Target, an HPt domain-containing protein from Arthrobacter: MAALPAAAPLVDPAALQDLGVQLDSPAVAKGFARDYTKMWDQRYRSLASALERGDLAGSMDAVLSLKTSSAMVGGLRLAQLAGELEGALRAGDMDHALSLLHDVAERGDETVDELQFSYVLWES

Starting antibody Fv: VH: QVQLQQSGPELVRPGVSVKISCKGSGYSFKSSYMHWVKQSHAESLEWIGVIFAADGETNYNQKFKDKATMTVDISSSTAYLELARLTSEDSAIYYCARQDLSEGRMDYWGQGTLVTVSS VL: DIVMTQTPKFLLVSAGDKVTITCKASQSLSNRITWYQQKPGQSPKLLIYYASTRFAGVPDRFTGSGYGTDFTFTISTVQAEDLAVYFCQQMDSSPATFGGGTKVEIK

Computed backbone of the complex, before any changes:
Amino acid sequence: MAALPAAAPLVDPAALQDLGVQLDSPAVAKGFARDYTKMWDQRYRSLASALERGDLAGSMDAVLSLKTSSAMVGGLRLAQLAGELEGALRAGDMDHALSLLHDVAERGDETVDELQFSYVLWES
Amino acid sequence: QVQLQQSGPELVRPGVSVKISCKGSGYSFKSSYMHWVKQSHAESLEWIGVIFAADGETNYNQKFKDKATMTVDISSSTAYLELARLTSEDSAIYYCARQDLSEGRMDYWGQGTLVTVSS
Amino acid sequence: DIVMTQTPKFLLVSAGDKVTITCKASQSLSNRITWYQQKPGQSPKLLIYYASTRFAGVPDRFTGSGYGTDFTFTISTVQAEDLAVYFCQQMDSSPATFGGGTKVEIK
């Protein structure tokens, strides 16, 4: 069985580790990752709802919030997708923005799953 | 180089408690998890639980919740496992193993602490 | 608790043989499966994590694969120094249960 191809990490551990070092508080970095995982569904629903309503201002607020929080936890692929969606919104291309939602959902679910086992204490 | 140095063997009578230590060096102790594992015989490993060093937050295997207490002392980079009201079933080798916050693996293990409960 | 059923329990092989060990989970899991080697008188040593990722310094002859409920660990060309007990562990949900171990002996 062939090994999976080498790919860029779904979550870059350096982002949260750097935050923990800069603040001299690994507990704060862990807490931020935990908060991100708890808020993911609401962040996605806010973005999707605003896009489906055609609410440009609300969509821009939601995508910028997603982009920033994703970058802080090291979710590089998700932050890149949020950046593409932001670009579509600035160009007024709502159809393109909507077309990215499925990928955003998938990358977000994968990002949350990885953060829960790489940066957050196991909950049972 | 990451090292986990555990306290020495314990020979104790039933009914007492024992406290095992695990001192970590060569890494950021407070930014990592410490796991504890019981080995009753060569082919029996049991996960006891995990503690995060920076805040002392724990997750216990329910089987061990009334037997084991995990603590840390950040200032000495030492994790502790206390085993209460020992019986012969508690005779085993106990390991500590670290998990770096950035990685999803138990990558470095202590040498083990033999606990023998004599009747 | 997730039960990890590890087979076979015992293998007697010759140097150069291929060794295959399986762990079957009592429910579908993510890829958070870890494999350890424990040589006589030593503590466990991490070989494979995330089902198929080799830990630093682990030789190429050790591989892992699988998904869902069925996970496989392979030593492609076993060497005398590989005499050990091998364990799987699921790290997908608490408690992080181990398989029952496979003792590999080299004749």

The site comprises helical residues between Pro13 and Arg34 and between Glu110 and Tyr119, plus adjoining loops. H: and L: mark the antibody's heavy and light chains, each numbered sequentially; unprefixed residues belong to the target. All structures and binding effects here are computed, not measured.

Step 1 combines H:S102V in CDR-H3 with L:A96M in CDR-L3. The starting design has no reliable pose, so neither original residue has assignable contacts. Once both substitutions are made, the predicted interaction weakens. The variant also lacks a pose, leaving the loss unexplained.

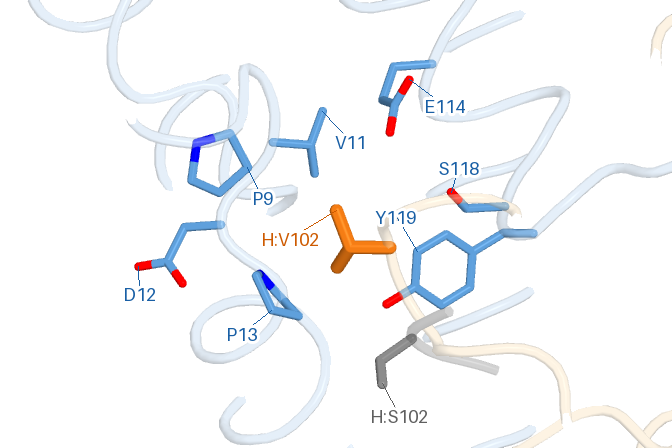
H:S102V near target Pro13, Ser118 and Tyr119, with the old side chain gray, the new one orange and target residues blue. Only one of the repeated predictions is pictured each time, with dashes for its possible hydrogen bonds; a bond that most other predictions lack is treated as absent in the text.

Step 2 makes H:L101F, replacing a CDR-H3 leucine that has no defined partners. Predicted binding is worse than that of the starting design. The aromatic ring brings no settled pose that could show why.

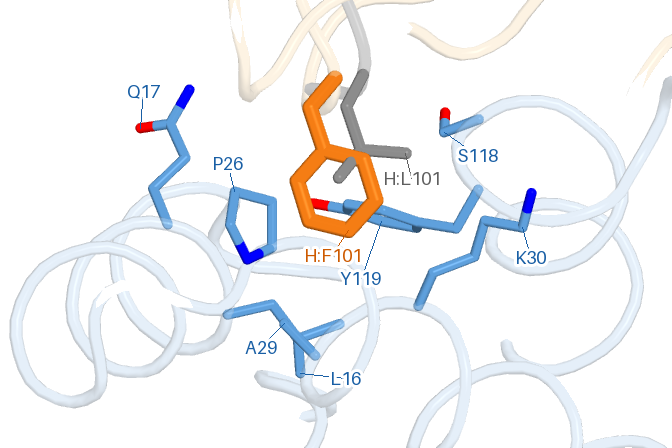
H:L101F near target Leu16, Gln17 and Tyr119.

Step 3 pairs H:Y33Q in CDR-H1 with L:A96I, again without known contacts. The computed effect is reduced target engagement. The pose remains uncertain, and the starting design stays the best so far.

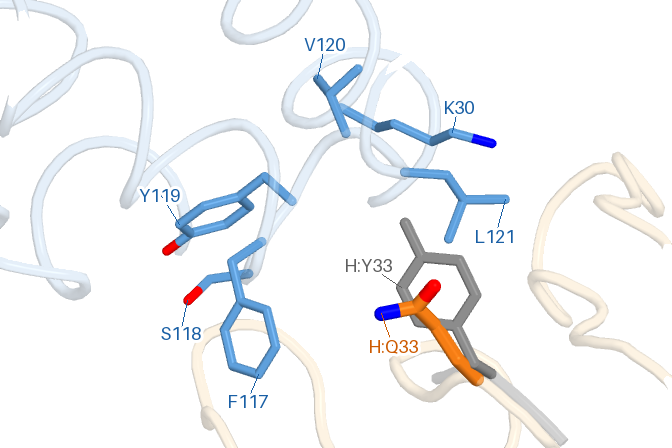
H:Y33Q near target Tyr119 and Val120.

Step 4 makes L:D92N, replacing a CDR-L3 aspartate whose partners are undefined. This yields a far tighter predicted binder and is carried forward. A well-defined pose emerges, although L:Asn92 only grazes Phe117 and Trp122. The amide keeps aspartate's shape without its charge, so it may relieve repulsion from this acidic part of the target or avoid the cost of burying a carboxylate.

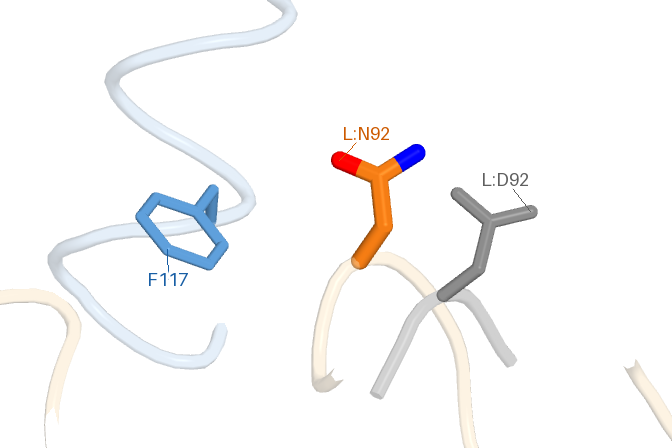
L:D92N beside target Phe117.

Step 5 combines H:S102I, L:N31V and L:M91L. H:Ser102 lies against Pro13 and Tyr119 and hydrogen-bonds to Gln17 and, backbone to backbone, Ser118. L:Met91 rests on Phe117 and Trp122, while L:Asn31 has no persistent partner. With these substitutions, the modelled interaction is severely undermined. The pose is lost, perhaps because branched side chains fit poorly at H:102 or L:91, though their effects cannot be separated.

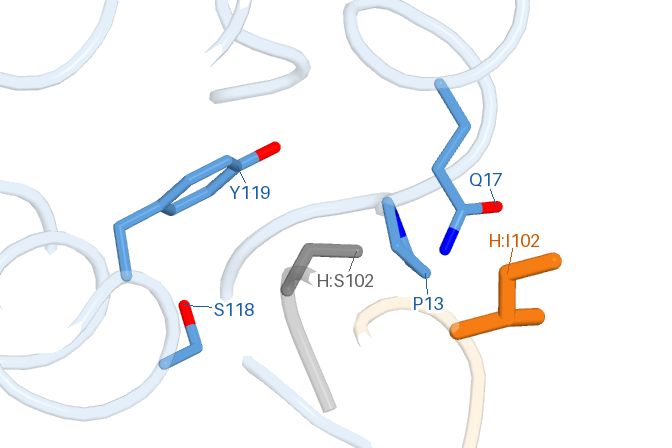
H:S102I laid onto the earlier design's pose, near target Pro13, Gln17, Ser118 and Tyr119.

Step 6 introduces H:D55K, H:G104R and L:S93L. H:Asp55 in CDR-H2 forms a salt bridge with Lys30, H:Gly104 skims Phe117 and Ser118, and L:Ser93 skims Trp122. Predicted binding is far worse than that of the best design so far. No reliable pose survives. Plausibly, lysine repels Lys30, or arginine crowds a space suited to glycine.

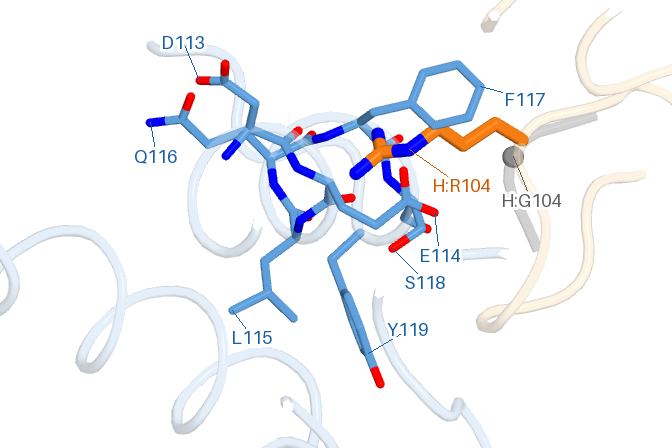
H:G104R laid onto the earlier design's pose, near target Glu114, Phe117 and Ser118.

Step 7 makes L:T53S at a CDR-L2 position with no lasting target contact. Computed engagement is comparable to that of the best design so far, which is retained. The serine just brushes Ala7, suggesting that the missing methyl group matters little at this periphery.

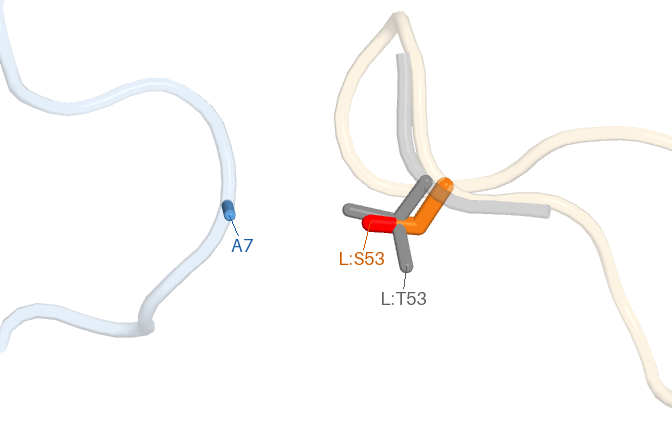
L:T53S beside target Ala7.

Step 8 pairs H:Y33V with L:R32K. H:Tyr33 hydrogen-bonds to the Tyr119 backbone and lies against Tyr119 and Val120. L:Arg32 in CDR-L1 contacts Asp113 and Phe117 and forms a salt bridge with Glu114. The pair yields a much looser predicted binder, without a defined pose. Valine lacks tyrosine's reach and hydroxyl, and lysine keeps the charge but not the flat guanidinium group; either loss could be responsible.

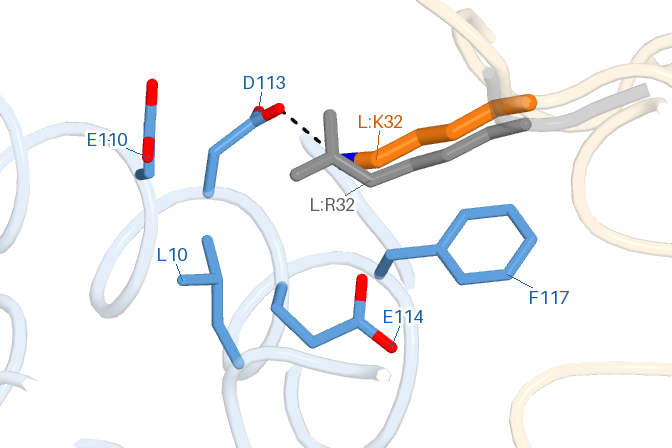
L:R32K near target Asp113, Glu114 and Phe117.

Step 9 combines H:G104L with L:S94W. The glycine lightly meets Phe117 and Ser118, and the serine sits against Trp122. Once both are replaced, the predicted interaction is greatly weakened. The pose again becomes uncertain, possibly because one or both positions lack room for a bulky side chain.

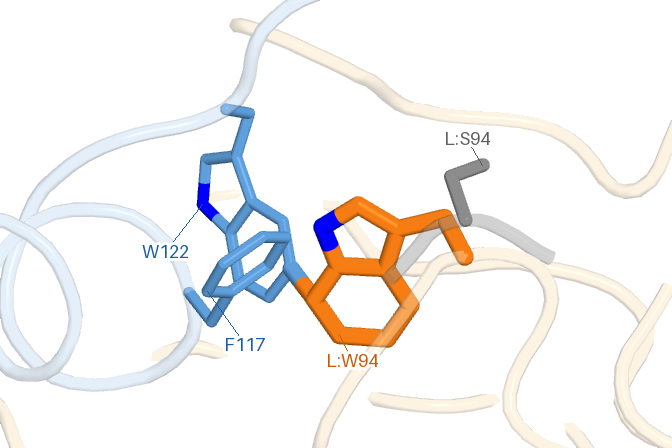
L:S94W near target Phe117 and Trp122.

Step 10 pairs H:S28T with H:L101F. H:Ser28 has no stable partner, whereas H:Leu101 contacts Pro26 and Tyr119 and hydrogen-bonds through its backbone to Gln17. Predicted binding is better than that of the best design so far, and both substitutions are kept. H:Phe101 preserves the hydrogen bond and spreads across Leu16, Gln17, Ala29, Lys30 and Tyr119, while H:Ala54 gains contact with Ala27. H:Thr28 stays off the target, so fuller packing by the ring is the likelier cause. H:L101F was unfavorable in step 2, suggesting that any benefit depends on the pose established with L:D92N.

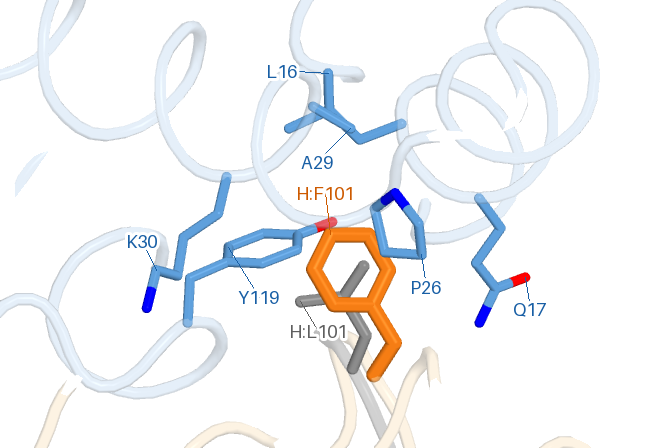
H:L101F near target Leu16, Gln17, Ala29, Lys30 and Tyr119.

Step 11 combines H:Y33F, L:F55Y and L:M91L. H:Tyr33 engages the Tyr119 backbone and Val120, L:Met91 spans Phe117 and Trp122, and L:Phe55 has no regular contact. The computed effect is sharply reduced engagement. H:Phe33, lacking the hydroxyl, loses the hydrogen bond and shifts to Lys30 and Leu121. L:Leu91 keeps only Trp122, L:Tyr55 finds no partner, and H:Ala54 leaves Ala27. These losses apparently outweigh a new hydrogen bond from the L:Asn92 backbone to Trp122.

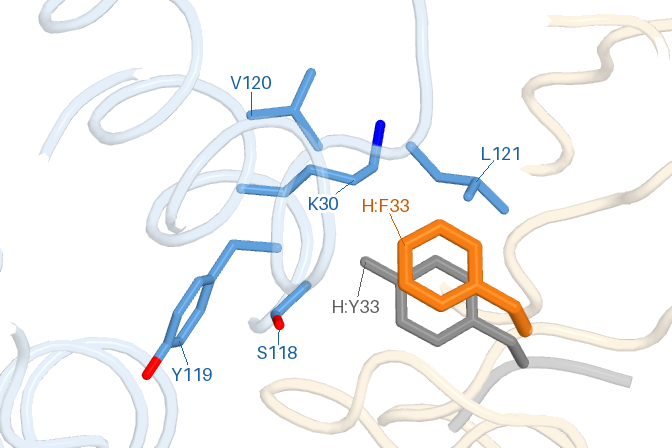
H:Y33F near target Lys30, Tyr119, Val120 and Leu121.

Step 12 introduces H:F101L, H:S102I and H:E103G. H:Phe101 fills the patch around Leu16 and Ala29, H:Ser102 contacts Pro13, Gln17 and Tyr119, and H:Glu103 grazes Pro13, Gln17 and Ser118. Together they yield a looser predicted binder. H:Leu101 reaches only Gln17 and Tyr119, H:Ile102 brushes Pro13, and H:Gly103 brushes Phe117 and Ser118. The hydrogen bonds from H:101 and H:102 to Gln17 vanish, probably costing more than L:Tyr50 gains by meeting Pro9.

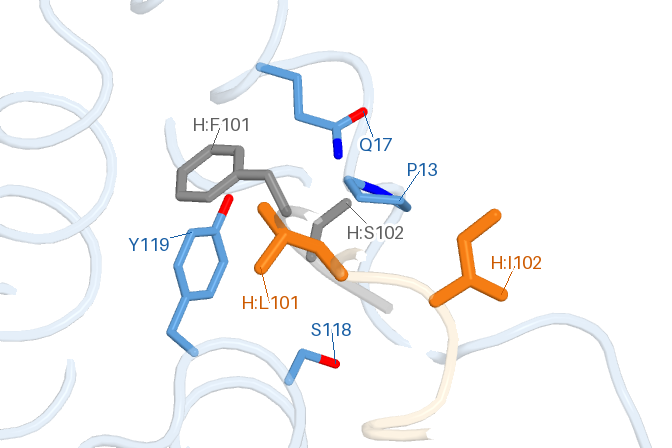
H:F101L and H:S102I near target Pro13, Gln17 and Tyr119, with the old binder laid onto the new pose.

Step 13 combines H:S102G, H:M106L and L:T53S. Of the original residues, only H:Ser102 holds the target, through Pro13, Tyr119 and a hydrogen bond to Gln17. With these substitutions, the predicted interaction is strengthened, and all are carried forward. H:Gly102 only skims Pro13, Ser118 and Tyr119, and the other two remain out of contact. H:Ser31 leaves Pro26, but H:Glu103 now rests on Pro13. Glycine may let the loop settle closer, although an indirect contribution from the other substitutions remains possible.

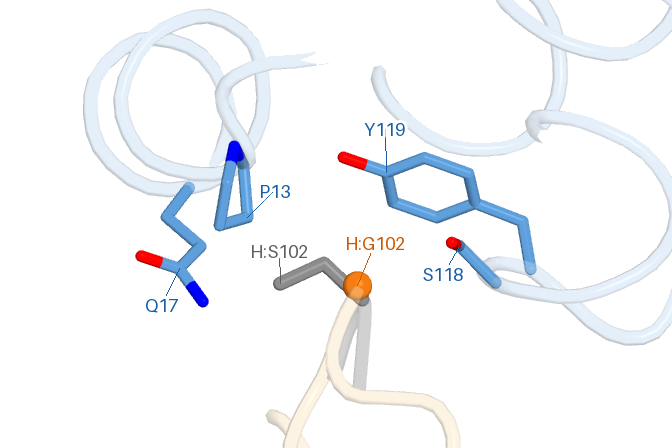
H:S102G near target Pro13, Gln17, Ser118 and Tyr119.

Step 14 makes H:F101W, replacing the ring that contacts Leu16, Gln17, Ala29, Lys30 and Tyr119. Predicted binding is far worse than that of the best design so far. Tryptophan hydrogen-bonds to the Tyr119 backbone but loses Gln17. H:Gln99 loses its bond to Ser118, H:Glu103 leaves Pro13, and H:Tyr33 shifts toward Leu121. Despite new contacts, including H:Val50 with Trp122, the larger ring appears to push CDR-H3 out of place.

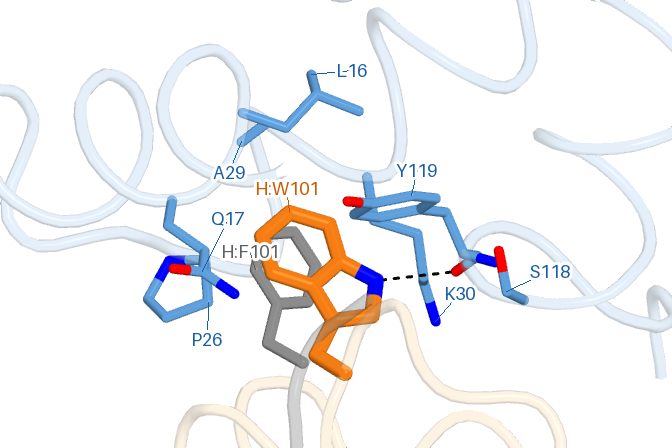
H:F101W near target Leu16, Gln17, Ala29, Lys30 and Tyr119.

The best design overall comes from step 13 and is predicted to bind far better than the start, with a well-defined interface. It carries H:S28T, H:L101F, H:S102G, H:M106L, L:T53S and L:D92N.

Final sequence: VH: QVQLQQSGPELVRPGVSVKISCKGSGYTFKSSYMHWVKQSHAESLEWIGVIFAADGETNYNQKFKDKATMTVDISSSTAYLELARLTSEDSAIYYCARQDFGEGRLDYWGQGTLVTVSS VL: DIVMTQTPKFLLVSAGDKVTITCKASQSLSNRITWYQQKPGQSPKLLIYYASSRFAGVPDRFTGSGYGTDFTFTISTVQAEDLAVYFCQQMNSSPATFGGGTKVEIK

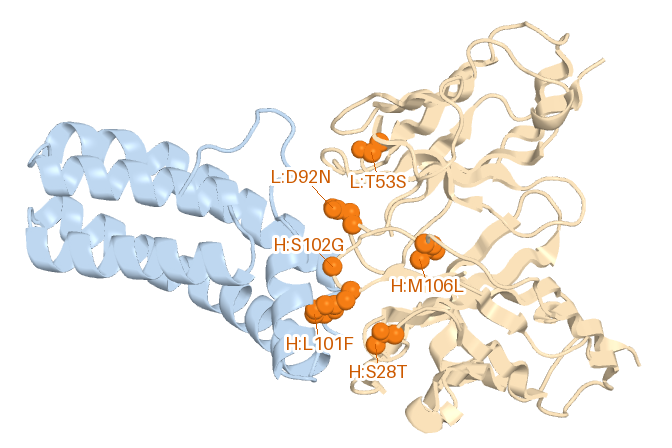
The final complex, with the target pale blue, the binder pale orange and side chains that differ from the start as orange spheres.

The predictions favor neutral asparagine at L:92 and, with it, phenylalanine at H:101 in the patch around Leu16, Ala29 and Tyr119. H:102 appears best kept small, beside H:Glu103, which contacts Pro13 and hydrogen-bonds to Gln17. H:Tyr33 and H:Gln99 supply hydrogen bonds to the backbones of Tyr119 and Ser118. L:Met91 spans Phe117 and Trp122, with L:Tyr50 adding to the former and H:Trp47, H:Asn59 and L:Ser94 to the latter. Complementary charges line the edges: H:Asp55 and H:Glu57 face Lys30, H:Glu57 also reaches Arg34, H:Lys30 meets Asp24, and L:Arg32 meets Glu114.

The predictions disfavor aspartate at L:92 and tryptophan at H:101. On the weaker evidence of combined substitutions, they also argue against branching at H:102 or L:91, bulk at H:104 or L:94, charge reversal at H:55, and replacing H:Tyr33 or L:Arg32.